# Nanobody variants against human butyrophilin-like protein 2

The target was the Ig-like V-type domain of human butyrophilin-like protein 2: AGLGSAPSIHMEGPGESGVQLVCTARGWFPEPQVYWEDIRGEKLLAVSEHRIQDKDGLFYAEATLVVRNASAESVSCLVHNPVLTEEKGSVIS

The starting nanobody, numbered sequentially like the target, was: QLQLVESGGGLVQPGGSLRLSCEASGFTFSVATLAWYRQAPGKQRELVAFITRGGTTNYADSVKGRFTISRDNAKNTVYLQMNSLRPEDTAIYYCAKIIPFGGEGTALEWGKGTPVTVSS

The predicted pose of the binder on its target:
């Protein structure tokens, strides 16, 4: 089991539905959990998620959140290793 | 609204011990990573220790073996047990809710701090 990269957050948009925030992480093992939270720790519903295992057995993970309120609080993306019970995250304001 | 309230600081002689407490509200404590930072006069605030939701701890090299971070999710409280205190541990100690990345973190909310003075 291993911890991969800290997640990176990319912005795409704005579009009609708002700004897409794409959270990505690579090099994780085993398959990580990836999710978005508000500052209170409440999980935010991603519009898409997927994970891809490479030929070396390591995982890439991705979760996309759409944000409609430009003055909203910070949001965080977290990647969690369920075996080691460890996580890394990134914050965007 | 997120709140973090530190207590337990004070004056102590070198070699002594103190236990700091930080009571939290306004967020889901059990899934959060909690941290202690400190800021000595004229210096930048530095990370001392953090504890993840799963109980994994991380410590600054300068405090390893002397300080222990712990949490009590039933009381929404994070603790810092400080043993074998040295004059260089003198600082204002701050509790924070952080998002961890490696041995560091991004603070989302800070407490007001509790002063600790280690002096003969």
């Amino acid at each position: 089991a291993g911890l991969g990269s800290a997640p990176s957050i990319h912005m795409e948009g704005p579009g009609e539905s708002g700004v897409q925030l794409v959270c990505t992480a690579r090099g994780w093992f085993p398959e990580p959990q990836v999710y978005w939270e508000d500052i209170r720790g409440e999980k935010l519903l991603a519009v898409s998620e997927h994970r891809i295992q490479d030929k070396d057995g390591l995982f890439y993970a991705e979760a996309t959140l759409v944000v409609r309120n430009a003055s909203a609080e910070s949001v965080s993306c977290l990647v969690h290793n369920p075996v080691l019970t460890e996580e890394k995250g990134s914050v965007i304001s | 609204q997120l709140q973090l309230v530190e207590s337990g600081g004070g004056l102590v002689q070198p070699g002594g011990s103190l236990r700091l407490s930080c009571e939290a509200s306004g967020f889901t404590f059990s899934v959060a990573t909690l941290a202690w930072y400190r800021q000595a006069p004229g210096k930048q605030r530095e990370l001392v220790a953090f504890i993840t939701r799963g109980g994994t701890t991380n410590y600054a090299d300068s405090v390893k073996g002397r300080f222990t971070i712990s949490r009590d999710n039933a009381k929404n409280t994070v603790y810092l047990q400080m043993n074998s205190l040295r004059p260089e541990d003198t600082a204002i100690y701050y509790c924070a809710k952080i998002i961890p990345f490696g041995g560091e973190g991004t603070a989302l909310e800070w407490g007001k701090g509790t002063p600790v003075t280690v002096s003969s």

All structures and binding effects described here were computed, and none was measured.

## p.Lys97Ile

As a variant of the starting nanobody, p.Lys97Ile was predicted to be a much weaker binder. Lys97, in CDR3, had hydrogen-bonded to the backbone of target Ile39. Isoleucine has no side-chain donor, which may explain why the variant could not be placed reliably on the target.

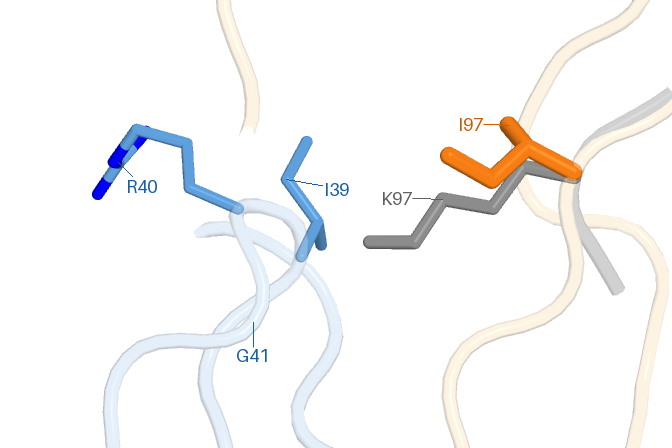
The p.Lys97Ile variant laid onto the parent's pose, with the old side chain gray, the new one orange and target Ile39, Arg40 and Gly41 blue. Here and below, any dashes link polar atoms that lie close in one sampled model; the text goes by what most predictions agree on, which may be fewer bonds.

## p.Phe101Ser

Predicted binding improved with p.Phe101Ser. The CDR3 phenylalanine had rested against target Ala6, whereas serine only grazed Ala6 and Gly89. Reduced contact did not explain the gain, although a small polar residue may have suited the edge of the interface. This variant became the parent sequence.

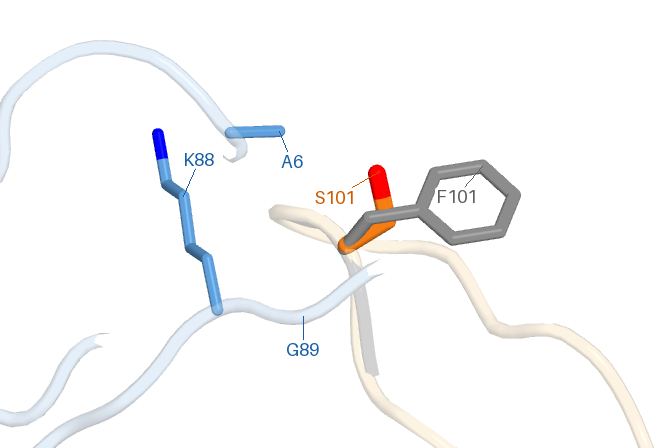
The p.Phe101Ser replacement beside target Ala6, Lys88 and Gly89.

## p.Thr56Ser/p.Thr106Gly

The main effect of p.Thr56Ser/p.Thr106Gly was to weaken the modelled interaction greatly. In the parent, CDR2 Thr56 lay against target Glu86 and CDR3 Thr106 against target Val91, but the variant had no dependable binding geometry. Glycine may have removed packing and loosened CDR3, though this pair alone could not assign the blame.

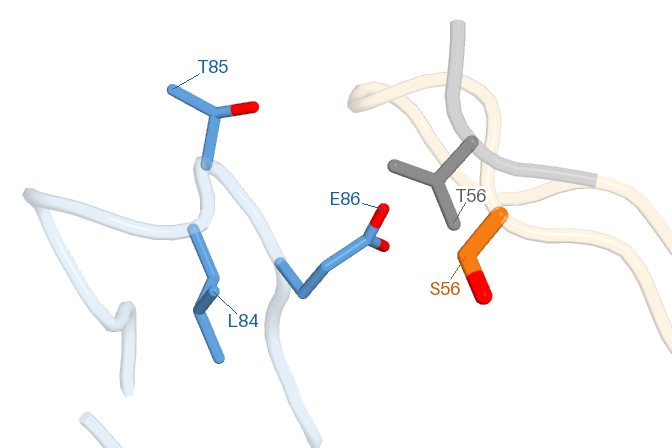
The p.Thr56Ser replacement near target Leu84, Thr85 and Glu86.

## p.Gly54Ser/p.Lys97Tyr

Relative to the parent sequence, p.Gly54Ser/p.Lys97Tyr was a far weaker predicted binder, and no convincing complex emerged. CDR2 Gly54 had only brushed target Thr85. Losing the bond from Lys97 to target Ile39 again seemed the likelier cause, but the serine was not tested separately.

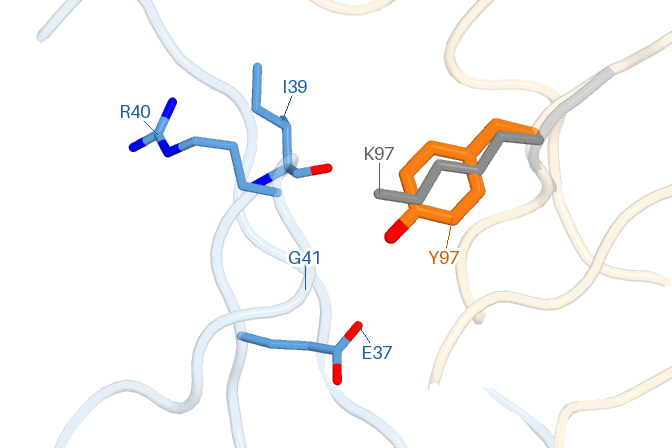
The p.Lys97Tyr replacement laid onto the parent's pose, near target Glu37, Ile39, Arg40 and Gly41.

## p.Thr28Leu/p.Thr52Tyr

Computed binding improved greatly with p.Thr28Leu/p.Thr52Tyr. In CDR1, Leu28 kept the main-chain hydrogen bond with target Arg40, while trading threonine's side-chain bonds to the Arg40 backbone and Glu42 for packing against Glu42. In CDR2, Thr52 had scarcely reached target Thr85, but the larger tyrosine lay against Glu86 and Glu87 on the same strand.

Elsewhere, binder Val31 gained contact with target Gly41, binder Arg53 formed a salt bridge with target Glu37, and binder Thr56 hydrogen-bonded to target Thr85. Framework Leu2 lost its contact with target Ile39. Broader coverage of the strand plausibly helped, though either replacement could have contributed. Both entered the parent sequence.

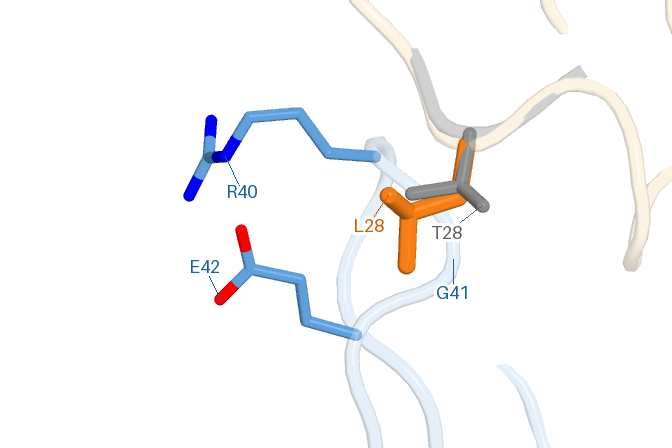
The p.Thr28Leu replacement beside target Arg40, Gly41 and Glu42.

## p.Thr33Arg/p.Tyr52Asn

The thing to know about p.Thr33Arg/p.Tyr52Asn was that it sharply weakened the predicted interaction. CDR1 Thr33 had only skimmed target Glu87, whereas arginine formed salt bridges with Glu37 and Glu87, hydrogen-bonded to Tyr35 and pressed against Leu78. Binder Leu2 and Pro100 also gained packing, on target Ile39 and Lys88 respectively.

However, Asn52 gave up tyrosine's packing and merely grazed target Thr85. Binder Arg53 lost a salt bridge to target Glu87, and binder Thr56 lost its contacts with target Thr85 and Glu86. The new contacts apparently could not make up for a loosened CDR2.

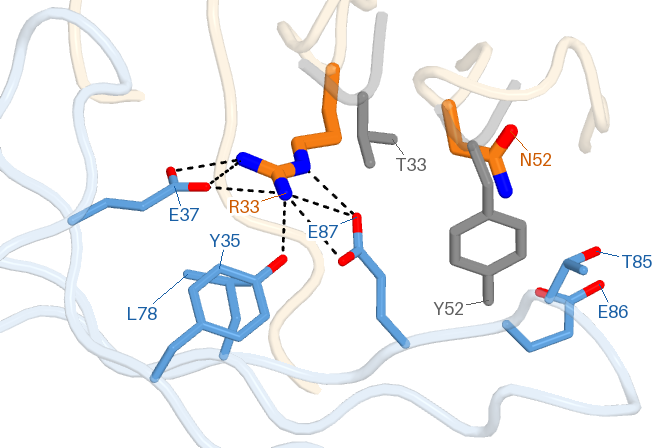
The p.Thr33Arg/p.Tyr52Asn replacements with target Tyr35, Glu37, Leu78 and Thr85 to Glu87.

## p.Pro100His

The p.Pro100His variant was modelled as a much weaker binder than its parent. This CDR3 position kept its main-chain hydrogen bond with target Gly89 but stopped packing against Glu87, while binder Leu2 regained target Ile39. Proline restricts the backbone, so it may have supplied loop shape as well as contact.

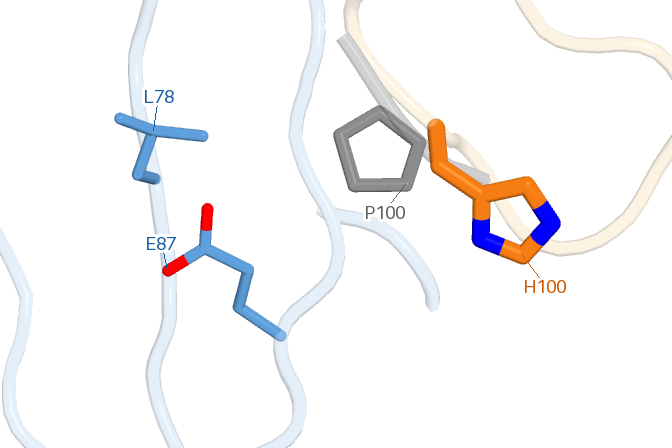
The p.Pro100His replacement near target Leu78 and Glu87.

## p.Phe27Tyr

Predicted binding worsened considerably with p.Phe27Tyr. Both rings, in CDR1, rested on target Arg40. Binder Thr33 gained a hydrogen bond to target Glu87, while binder Val31 lost its packing on target Gly41. The added hydroxyl may have nudged the loop, but these contacts hardly explained so large a loss.

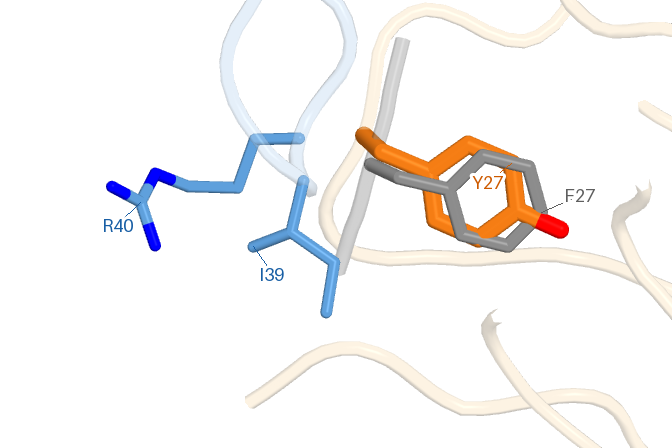
The p.Phe27Tyr replacement beside target Ile39 and Arg40.

## p.Gly26Ser/p.Pro100Gln

What p.Gly26Ser/p.Pro100Gln did was weaken the computed interaction severely, leaving the nanobody's placement uncertain. CDR1 Gly26 had made only glancing contact with target Arg40, whereas Pro100 had engaged target Glu87 and Gly89. Given the histidine result, losing proline was a plausible cause, though serine may have contributed.

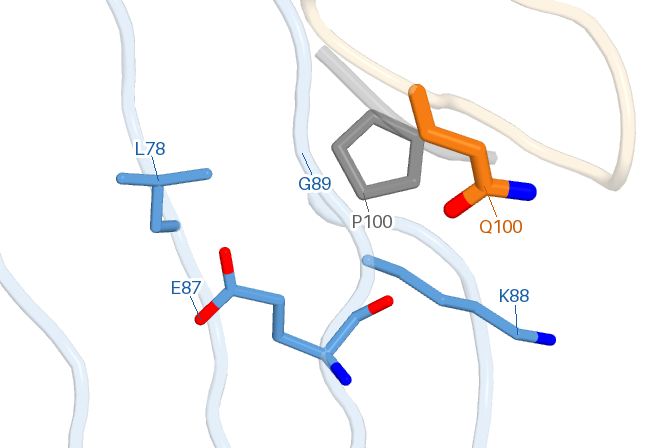
The p.Pro100Gln replacement with target Leu78, Glu87, Lys88 and Gly89.

## p.Thr56Ser

On its own, p.Thr56Ser gave a stronger predicted binder than the parent sequence. Serine kept the packing against target Glu86 and moved its hydrogen bond from Thr85 to Glu86, perhaps because removing the methyl group let the hydroxyl reorient. This cast suspicion on p.Thr106Gly in the earlier pair, although the parent had since changed. Ser56 was carried forward.

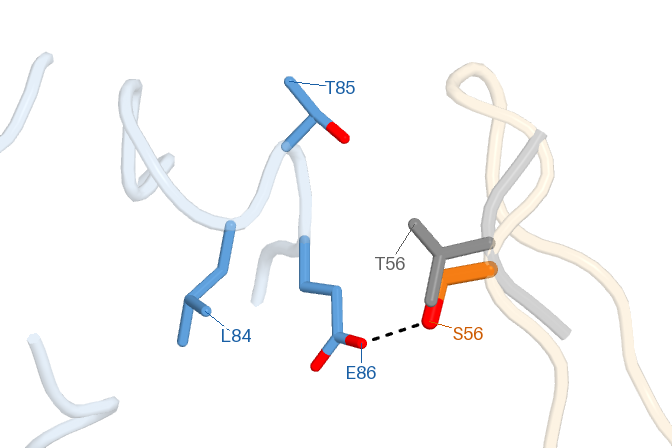
The p.Thr56Ser replacement beside target Leu84, Thr85 and Glu86.

## p.Tyr52Thr

Modelled binding worsened greatly with p.Tyr52Thr. Packing on target Glu86 and Glu87 gave way to marginal contact with Thr85 and Glu86, and binder Ser56 also lost its packing on Glu86. This reversion isolated the value of Tyr52, whose ring probably both covered the strand and helped seat CDR2.

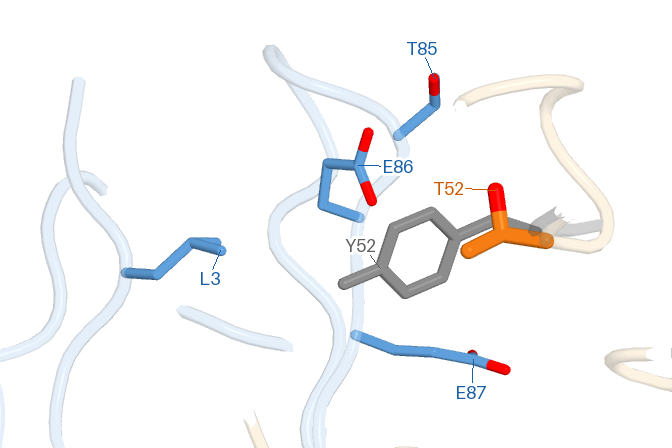
The p.Tyr52Thr replacement near target Leu3, Thr85, Glu86 and Glu87.

## p.Pro100Lys

The point about p.Pro100Lys was that it greatly weakened the predicted interaction. The backbone bond to target Gly89 survived, but lysine lost proline's packing on Glu87 and formed no salt bridge with it. Binder Thr106 also came away from target Val91, consistent with a disturbed CDR3.

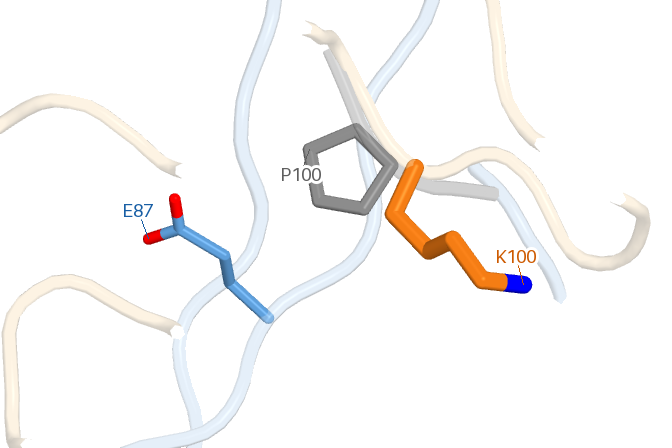
The p.Pro100Lys replacement beside target Glu87.

## p.Arg53Trp

Compared with the parent sequence, p.Arg53Trp was expected to bind far more weakly. The CDR2 arginine had hydrogen-bonded to target Tyr35 and lain against Glu87. Tryptophan spread over His80, Thr85 and Glu87, and binder Thr33 gained a hydrogen bond to Glu87. The extra packing apparently could not replace the Tyr35 bond or a positive charge beside this acidic surface.

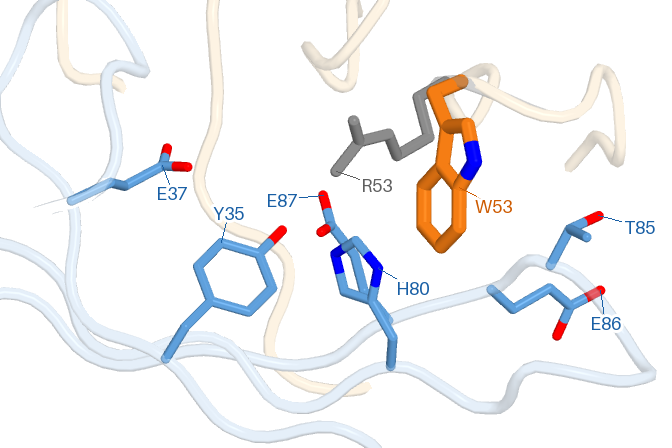
The p.Arg53Trp replacement among target Tyr35, Glu37, His80 and Thr85 to Glu87.

## p.Ser101Gln

Predicted binding held about level with p.Ser101Gln. Serine had lightly touched target Ala6, Lys88 and Gly89, and glutamine was similarly loose against Lys88, Gly89 and Ser90. Neither polar side chain seemed to contribute much, and the parent kept Ser101.

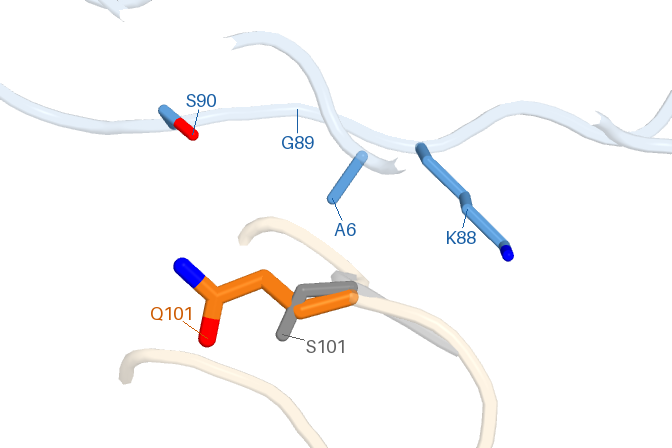
The p.Ser101Gln replacement near target Ala6, Lys88, Gly89 and Ser90.

## p.Gly102Trp

The effect of p.Gly102Trp was a much weaker modelled interaction. The CDR3 glycine had brushed target Lys88, and tryptophan, for all its size, only grazed Ala6 and Lys88. The nanobody shifted on the target, suggesting that the loop needed glycine's small size or backbone freedom.

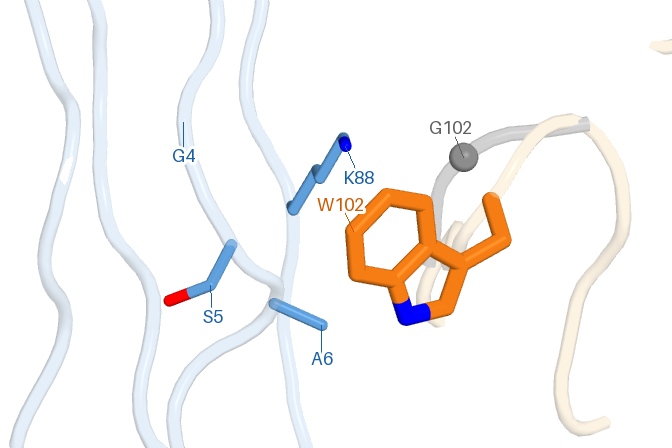
The p.Gly102Trp replacement with target Gly4, Ser5, Ala6 and Lys88.

## p.Phe27Tyr in the Ser56 parent

As a variant of the updated parent sequence, p.Phe27Tyr was again a much weaker predicted binder. This time the ring lost its packing on target Arg40 and only skimmed Ile39 and Arg40, while binder Thr33 again bonded to target Glu87. The hydroxyl thus appeared poorly tolerated in both backgrounds.

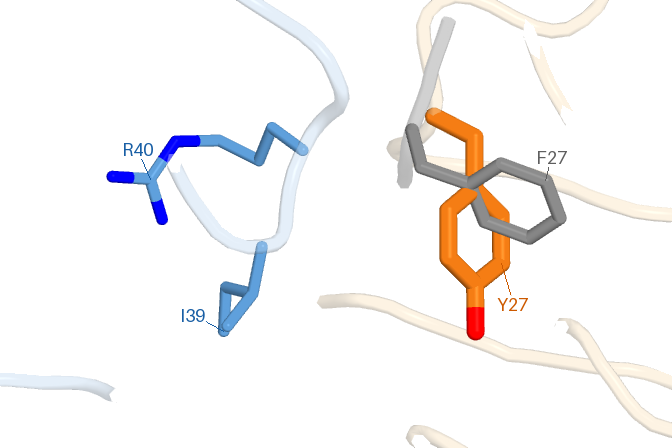
The p.Phe27Tyr replacement near target Ile39 and Arg40.

## p.Thr33Glu/p.Tyr52Arg

Computed binding deteriorated sharply with p.Thr33Glu/p.Tyr52Arg, and no trustworthy arrangement was found. Thr33 had sat just within reach of target Glu87, so glutamate there risked charge repulsion. Arginine removed the ring that had covered target Glu86 and Glu87. Either replacement could have been responsible.

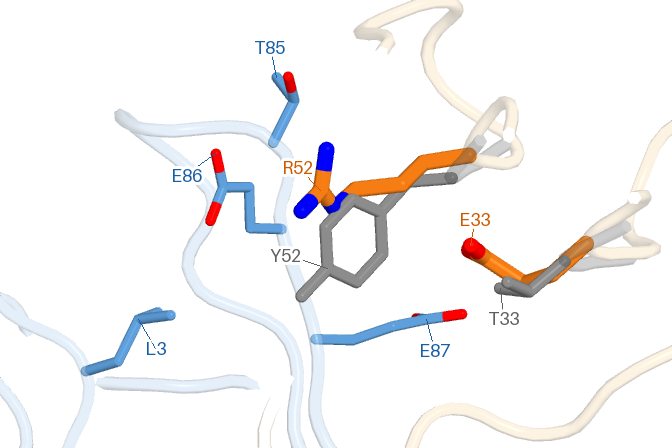
The p.Thr33Glu/p.Tyr52Arg replacements with target Leu3, Thr85, Glu86 and Glu87.

## p.Pro100Tyr

The upshot of p.Pro100Tyr was a far weaker predicted interaction. Like histidine and lysine, tyrosine kept the backbone bond with target Gly89 but lost the packing on Glu87. That such different side chains behaved alike pointed to proline's compact, constrained ring as the important feature.

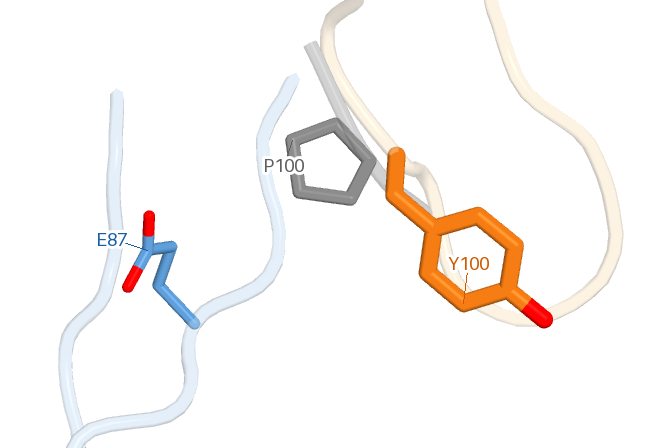
The p.Pro100Tyr replacement beside target Glu87.

## The combination p.Thr28Leu/p.Thr52Tyr/p.Thr56Ser/p.Phe101Ser

The best design carried these four replacements, had a confidently modelled interface and was predicted to bind far better than the starting nanobody.

Its sequence was: QLQLVESGGGLVQPGGSLRLSCEASGFLFSVATLAWYRQAPGKQRELVAFIYRGGSTNYADSVKGRFTISRDNAKNTVYLQMNSLRPEDTAIYYCAKIIPSGGEGTALEWGKGTPVTVSS

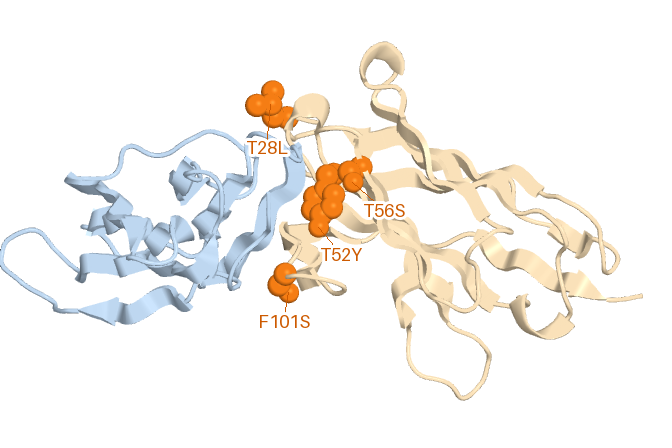
The final complex, with the target pale blue, the nanobody pale orange and side chains that differ from the start as orange spheres.

The predictions favored a binder that held both the target's Ile39 to Gly41 loop and its Thr85 to Val91 strand. At the loop, they preferred lysine at binder position 97 as a donor to the target backbone, and phenylalanine over tyrosine at 27. Binder Leu2 and Val31 added packing and Leu28 a main-chain bond, though the benefit of leucine at 28 was never isolated.

At the strand's acidic end, they favored aromatic Tyr52, positively charged, hydrogen-bonding Arg53 and small, hydroxyl-bearing Ser56 in CDR2. In CDR3, rigid Pro100 fitted against target Glu87 and Gly89. Binder Ile99, never varied, covered target Ser76, Leu78 and Gly89 to Val91, while binder Thr106 and Leu108 also met Val91. Polar serine or glutamine suited position 101.

The predictions argued against replacing the binder's Lys97 or Pro100, shrinking Tyr52, putting tryptophan at 53 or 102 and, less certainly, putting glycine at 106. Extra contacts alone did not ensure better predicted binding, particularly when they came at the expense of the existing CDR2 interactions.